The target was a glutaredoxin domain-containing protein from Mucorales.

Target sequence: MSVVTSGVKELVKKFIAENKVAVFSKTYCGFSIRAKDLLDDLNVDYKTIELNEHPEGGSIQDYLTEFTKQSTVPNIFINQQHIGGNSDLQAAHSSGKLAKLLKKD

Starting minibinder sequence: MSEEFRREVERIFREAGLEDERKREKMREFYARLNVKDEQDVRDFFAGYETAEEMERLMRRQGRAKLPGFDEDVWQAMRDMYQYQKNQ

The predicted pose of the binder on its target:
Amino acid sequence: MSVVTSGVKELVKKFIAENKVAVFSKTYCGFSIRAKDLLDDLNVDYKTIELNEHPEGGSIQDYLTEFTKQSTVPNIFINQQHIGGNSDLQAAHSSGKLAKLLKKD
Amino acid sequence: MSEEFRREVERIFREAGLEDERKREKMREFYARLNVKDEQDVRDFFAGYETAEEMERLMRRQGRAKLPGFDEDVWQAMRDMYQYQKNQ
């Protein structure tokens, strides 16, 4: 388990706060790709941190596990609310919840 | 690659039935290029694909992973690893 610094916590909180749709992902992960494909299909403006390309990616993932109790990617936040992973995003889309979340400012 | 992670990767290769050293070396090269550094990364590497063909197509489309031109032996190693990880 990597050491989680205050810098990592700040980085994560800032990313979530500054981006309406914030996605923590890995470039090679099929579930991450599917989540991004859905957001692309819906023409949603989202931002990513690709953990496998980030120098502190392991520490970020460890903090997200502590913070959300989700250890997997994708790890998705909309309006600073933890949505979950790909299955949660797909379910939110199917139910109409995602459309409602995206309309809120 | 840490020595502990290398031992874990070699164990997984044996369990998946991947014994060809040339194929193993190619897999280790892919892991290194994509910063796969622990067992969770290995699981994530193969996660979320319905088929090995889809995995290759999506990786190429994303433009984030460089895949060497596959010969059939290397592609078979990828399929075996995909199937092993899918069944875990």

All structures and effects on binding described here were predicted by computation, and none was measured in a laboratory.

## Mutant 1: F45M

The swap F45M, in the binder's third helix, came out far ahead of the starting design in the prediction. Methionine lay against target Y28, as phenylalanine had, but the surrounding contacts changed. Binder D41 now also met Y28, and binder L58 reached target D37. Binder D44 gave up its salt bridge to target K26 and replaced binder A47 as the backbone hydrogen-bond partner of target G30. A flexible side chain probably let the helix settle where a rigid ring could not. This mutant became the template, the design on which further swaps were made.

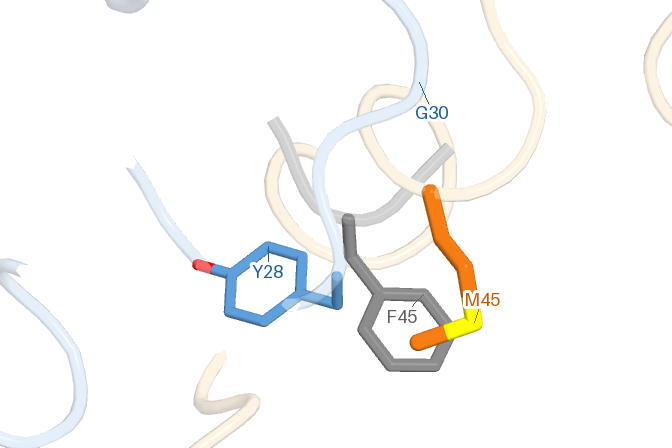
F45M beside target Y28 and G30, with the old side chain in gray, the new one in orange and target residues in blue. Only one of the repeated predictions is pictured each time, with dashes for its possible hydrogen bonds; some don't hold up in repeat predictions, and the text doesn't count them.

## Mutant 2: F30L

With F30L in helix 2, the design ranked worse than the template. Neither side chain made lasting contact with the target, yet binder V36 and D41 lost their packing against target Y28, and binder L34 lost its backbone hydrogen bond to target N52. The earlier links from binder D44 and A47 to target K26 and G30 returned. The smaller residue may have acted indirectly, through the binder's own packing. The swap was set aside.

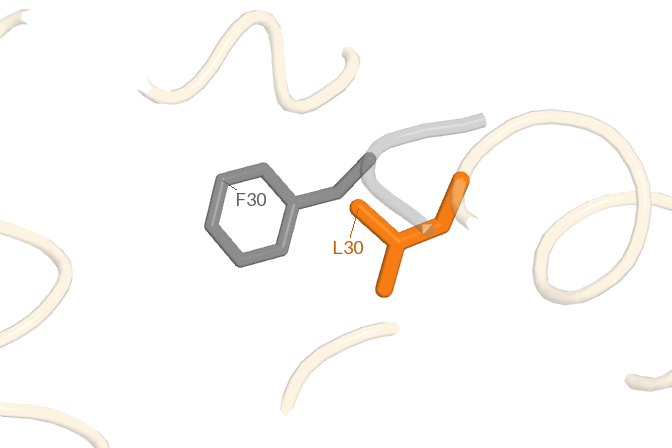
F30L, with no target residue near enough to be drawn.

## Mutant 3: N35Q and G48Y

Two loop swaps, N35Q and G48Y, had a strongly negative predicted effect. In the template, binder N35 hydrogen-bonded to the backbone of target N52, and the backbone of binder G48 bonded to target R34. The mutant could not be placed reliably, so its contacts were unknown. Tyrosine may have been too bulky for the glycine site, although the two swaps were not separated. Neither was kept.

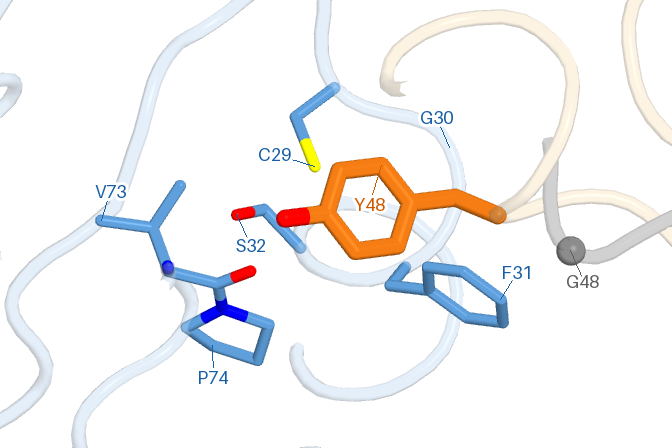
G48Y laid onto the template's pose, near target C29, G30, F31, S32, V73 and P74.

## Mutant 4: L34S

L34S, in helix 2, left the ranking essentially unchanged. Like leucine, serine touched target Y28 and made a backbone hydrogen bond to target N52. Since a small polar residue served about as well as a larger hydrophobic one, the main chain seemed to matter most here. The template retained leucine.

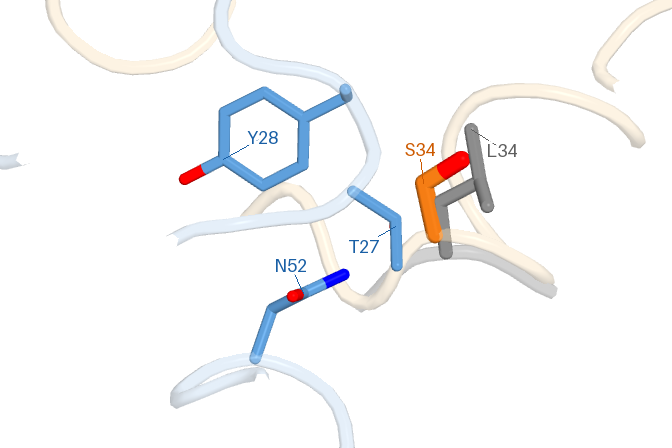
L34S next to target T27, Y28 and N52.

## Mutant 5: N35Y and E54L

The modelled interface deteriorated sharply when the loop swap N35Y was paired with E54L in helix 4. No dependable binding arrangement emerged. Leucine could not reproduce the salt bridge from binder E54 to target R34, and tyrosine might not have fitted where asparagine had bonded to the backbone of target N52. Either change could have been responsible, and both were dropped.

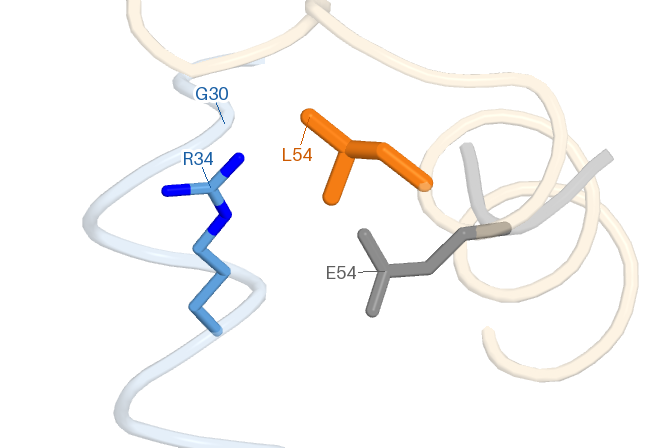
E54L with target G30 and R34.

## Mutant 6: L58H

L58H, in helix 4, ranked far worse and was discarded. Leucine had rested against target D37, whereas histidine only grazed target I33, and the binder shifted position. The backbone hydrogen bonds from binder L34 to target N52 and from binder D44 to target G30 disappeared, as did the contact of binder V36 with target Y28. Binder D44 and A47 reverted to their starting partners. A polar, flat ring apparently fitted poorly in the space leucine had filled.

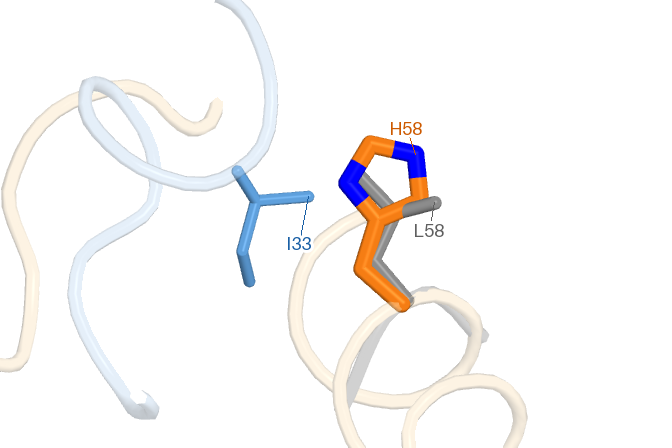
L58H near target I33, with the old binder laid onto the new pose.

## Mutant 7: D44F and R61K

Combining D44F in helix 3 with R61K in helix 4 put the mutant behind in the prediction. Phenylalanine preserved the backbone hydrogen bond to target G30. Lysine, like arginine, formed salt bridges with target D37 and D41, and it also packed against D37. These contacts did not explain the decline, and the template stayed as it was.

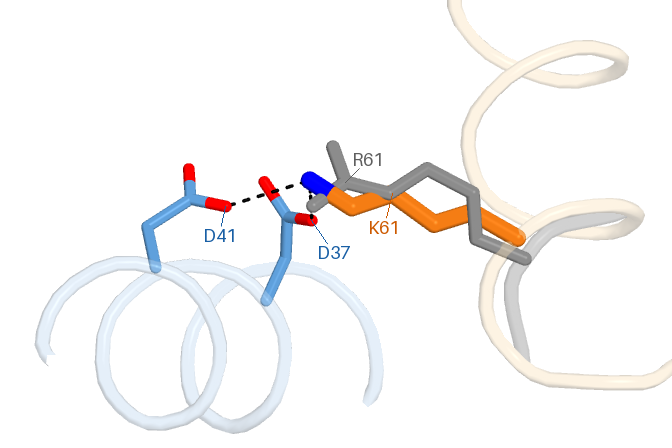
R61K with target D37 and D41.

## Mutant 8: D38P, Q62R and A77S

A mutant carrying D38P in a loop, Q62R in helix 4 and A77S in helix 5 ranked far worse. Its position on the target was uncertain. Of the three original residues, only Q62 had made consistent contacts, lying against target I33 and hydrogen-bonding to target D40. Arginine could have disturbed that site, but proline could also have distorted the loop, or serine weakened its helix. None was carried forward.

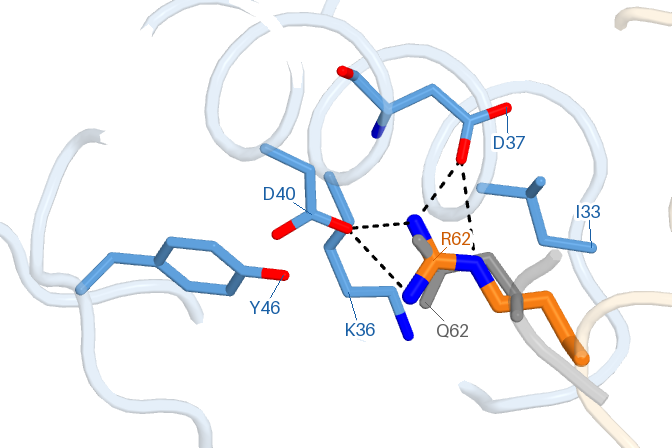
Q62R among target I33, K36, D37, D40 and Y46.

## Mutant 9: F30L, M45Q and Q85F

Together, F30L in helix 2, M45Q in helix 3 and Q85F in helix 5 had a positive predicted effect. Glutamine, similar to methionine in reach and flexibility, maintained the packing against target Y28. Binder positions 30 and 85 had no persistent target contact before or after, so the contacts offered no clear cause. F30L had ranked worse alone, which suggested that its companions offset or altered its effect. All three swaps entered the template.

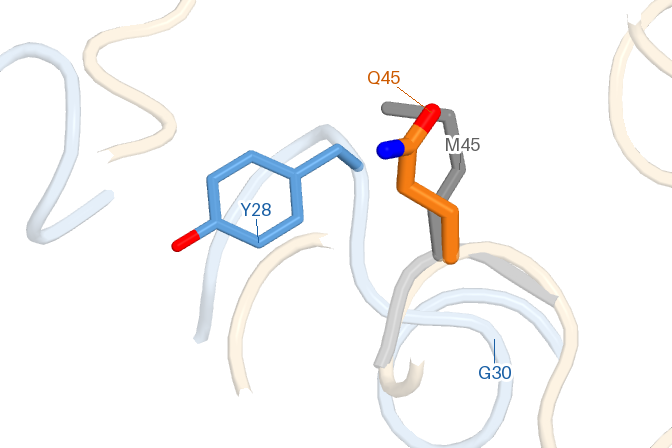
M45Q beside target Y28 and G30.

## Mutant 10: L34M, E54L and R64K

L34M in helix 2, E54L in helix 4 and the loop swap R64K came out far behind the new template in the prediction. The model gave no trustworthy placement. Binder position 34 had already tolerated serine, and binder R64 had only brushed target T27 and Y28. Loss of the salt bridge to target R34 was therefore a plausible cause, shared with mutant 5, though E54L was never tested alone. The swaps were rejected.

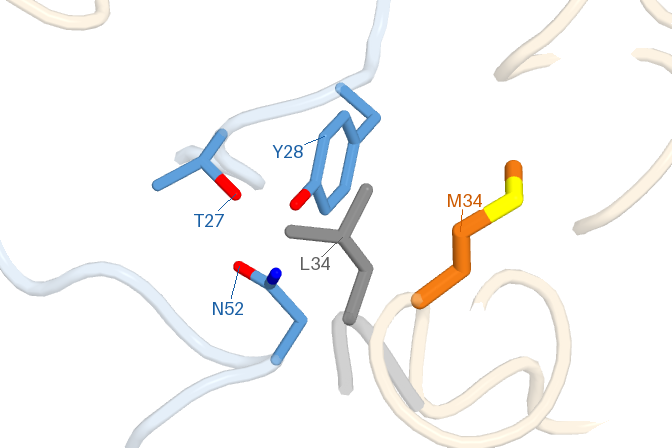
L34M next to target T27, Y28 and N52.

## Mutant 11: D44I

On its own, D44I in helix 3 had a large negative predicted effect and was not kept. Aspartate had bonded to target G30 through its backbone, but the mutant could not be positioned with confidence. Phenylalanine had preserved that bond in mutant 7, so lost charge or added size alone seemed an insufficient explanation. Isoleucine branches right beside the main chain and may have obstructed the close approach of the two backbones.

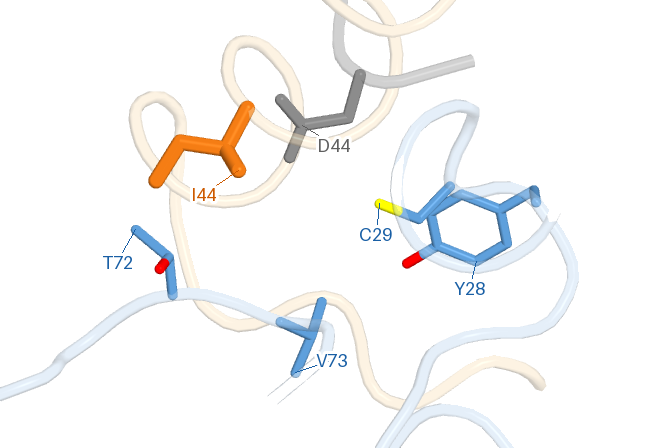
D44I with target Y28, C29, T72 and V73.

## Mutant 12: Q45L

With Q45L in helix 3, the modelled interface deteriorated greatly. Leucine still met target Y28, but binder D41 no longer packed there, and binder L34 and D44 lost their backbone hydrogen bonds. Binder D44 again paired with target K26, and binder A47 with target G30, as in the starting design. Leucine and phenylalanine both branch at the gamma carbon, while methionine and glutamine remain slender there, so shape probably mattered more than hydrophobicity. The template kept glutamine.

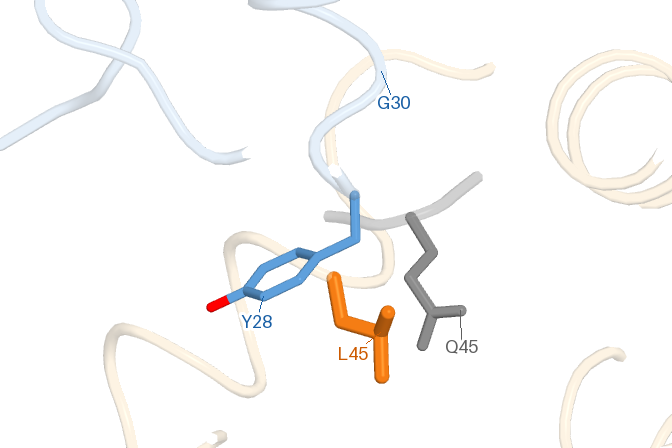
Q45L beside target Y28 and G30.

## Mutant 13: N35G and Q62R

The loop swap N35G, joined by Q62R in helix 4, ranked worse. Glycine lacked asparagine's hydrogen bond to target N52 and only skimmed target Y28. Arginine stayed against target I33 and formed a salt bridge to target D40 and a hydrogen bond to target Y46, but it also lay against the positively charged target K36. Charge repulsion, the missing bond or a looser loop may have outweighed the added contacts. Neither swap was adopted.

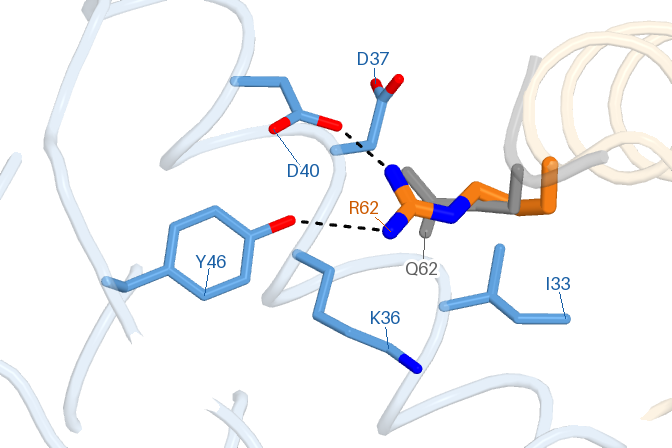
Q62R with target I33, K36, D37, D40 and Y46.

## Mutant 14: Y49F and R64F

Two loop swaps, Y49F and R64F, improved the modelled interface. Binder F49 kept tyrosine's contact with target G30 and added one with target I33. Binder F64 also settled against I33, whereas arginine had made only glancing contact with target T27 and Y28. The two nonpolar rings plausibly helped shield the isoleucine from water, although their separate contributions were unknown. Both joined the template.

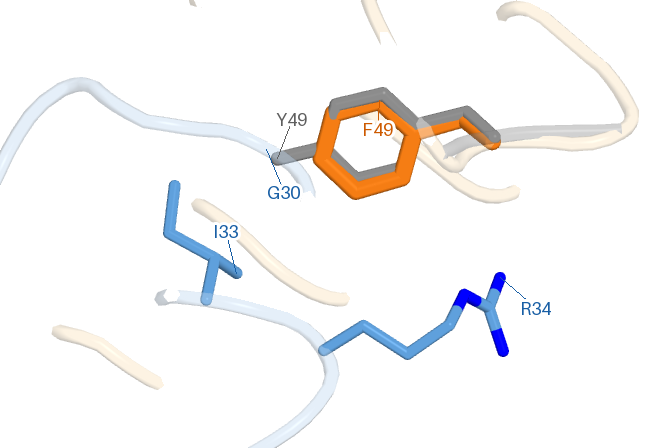
Y49F near target G30, I33 and R34.

## Mutant 15: F49R

Making the loop swap F49R sent the design far behind in the prediction. Phenylalanine's packing against target G30 and I33 gave way to faint contacts with target Y28, C29, G30 and I33. Tyrosine and phenylalanine had both offered a flat ring to the surface at G30, which a flexible, charged chain probably covered less well. Phenylalanine stayed.

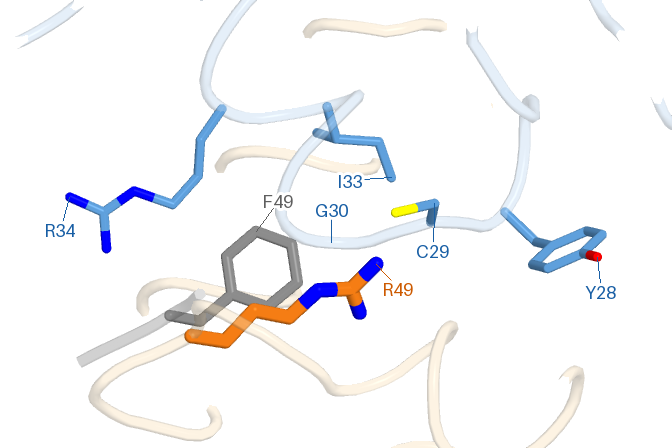
F49R among target Y28, C29, G30, I33 and R34.

## Mutant 16: D41Y, G48D and Q62K

D41Y in helix 3, G48D in a loop and Q62K in helix 4 together ranked far worse. Binder D48 formed a salt bridge to target R34, touched target F31 and hydrogen-bonded to target N86. Binder K62 paired with target D37 and D40, and binder F64 reached target Y28. However, binder Y41, though lying against target K26 and Y28, lacked aspartate's hydrogen bond to Y28, and binder F49 lost contact with target I33. The new charge pairs may not have repaid those losses and the cost of removing water from charged groups. None of the swaps was retained.

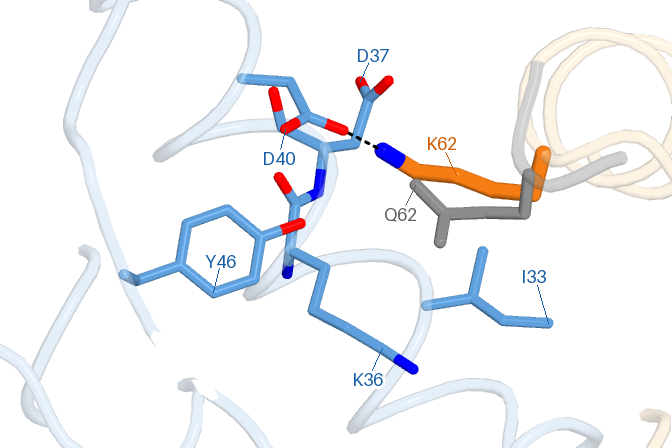
Q62K among target I33, K36, D37, D40 and Y46.

## What the target wants from a binder

Mutant 14 was the best design overall and ranked far better than the start, with a confidently predicted interface. Its net changes were F30L, F45Q, Y49F, R64F and Q85F.

Final sequence: MSEEFRREVERIFREAGLEDERKREKMRELYARLNVKDEQDVRDQFAGFETAEEMERLMRRQGFAKLPGFDEDVWQAMRDMYQYFKNQ

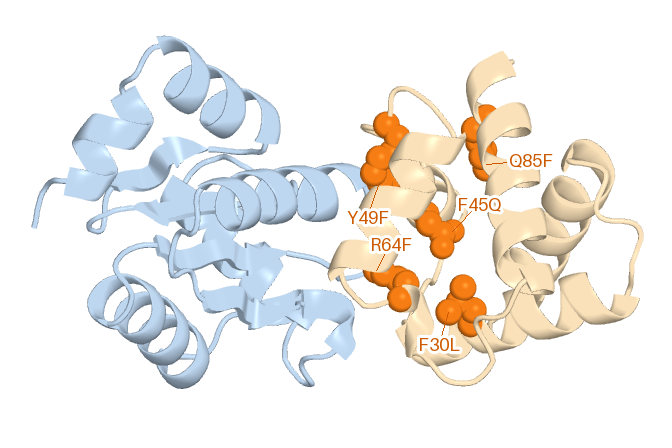
The whole final complex, with the target in pale blue, the binder in pale orange and side chains that differ from the start as orange spheres.

The predictions favored a binder that surrounded target Y28 with positions 34, 36, 41 and 45, using a slender, flexible methionine or glutamine at 45 and a hydrogen-bonding aspartate at 41. Binder N35 and the backbone of L34 held target N52, while the backbones of binder D44 and G48 bonded to target G30 and R34, respectively. Phenylalanines at binder positions 49 and 64 were favored as a pair over target I33. Along helix 4, the preferred design matched E54 with target R34, L58 with target D37, R61 with target D37 and D41, and a neutral Q62 with target I33 and D40.

Single swaps in the binder argued against phenylalanine or leucine at 45, isoleucine at 44, arginine at 49 and histidine at 58. Combined swaps suggested, less certainly, avoiding larger residues at 48, replacement of N35 or E54, and positive charge at 62. Extra salt bridges did not ensure a better rank, and the one between binder D44 and target K26 repeatedly accompanied poorer designs. The predictions instead favored side chains that covered target Y28 and I33 while preserving the backbone hydrogen bonds around them.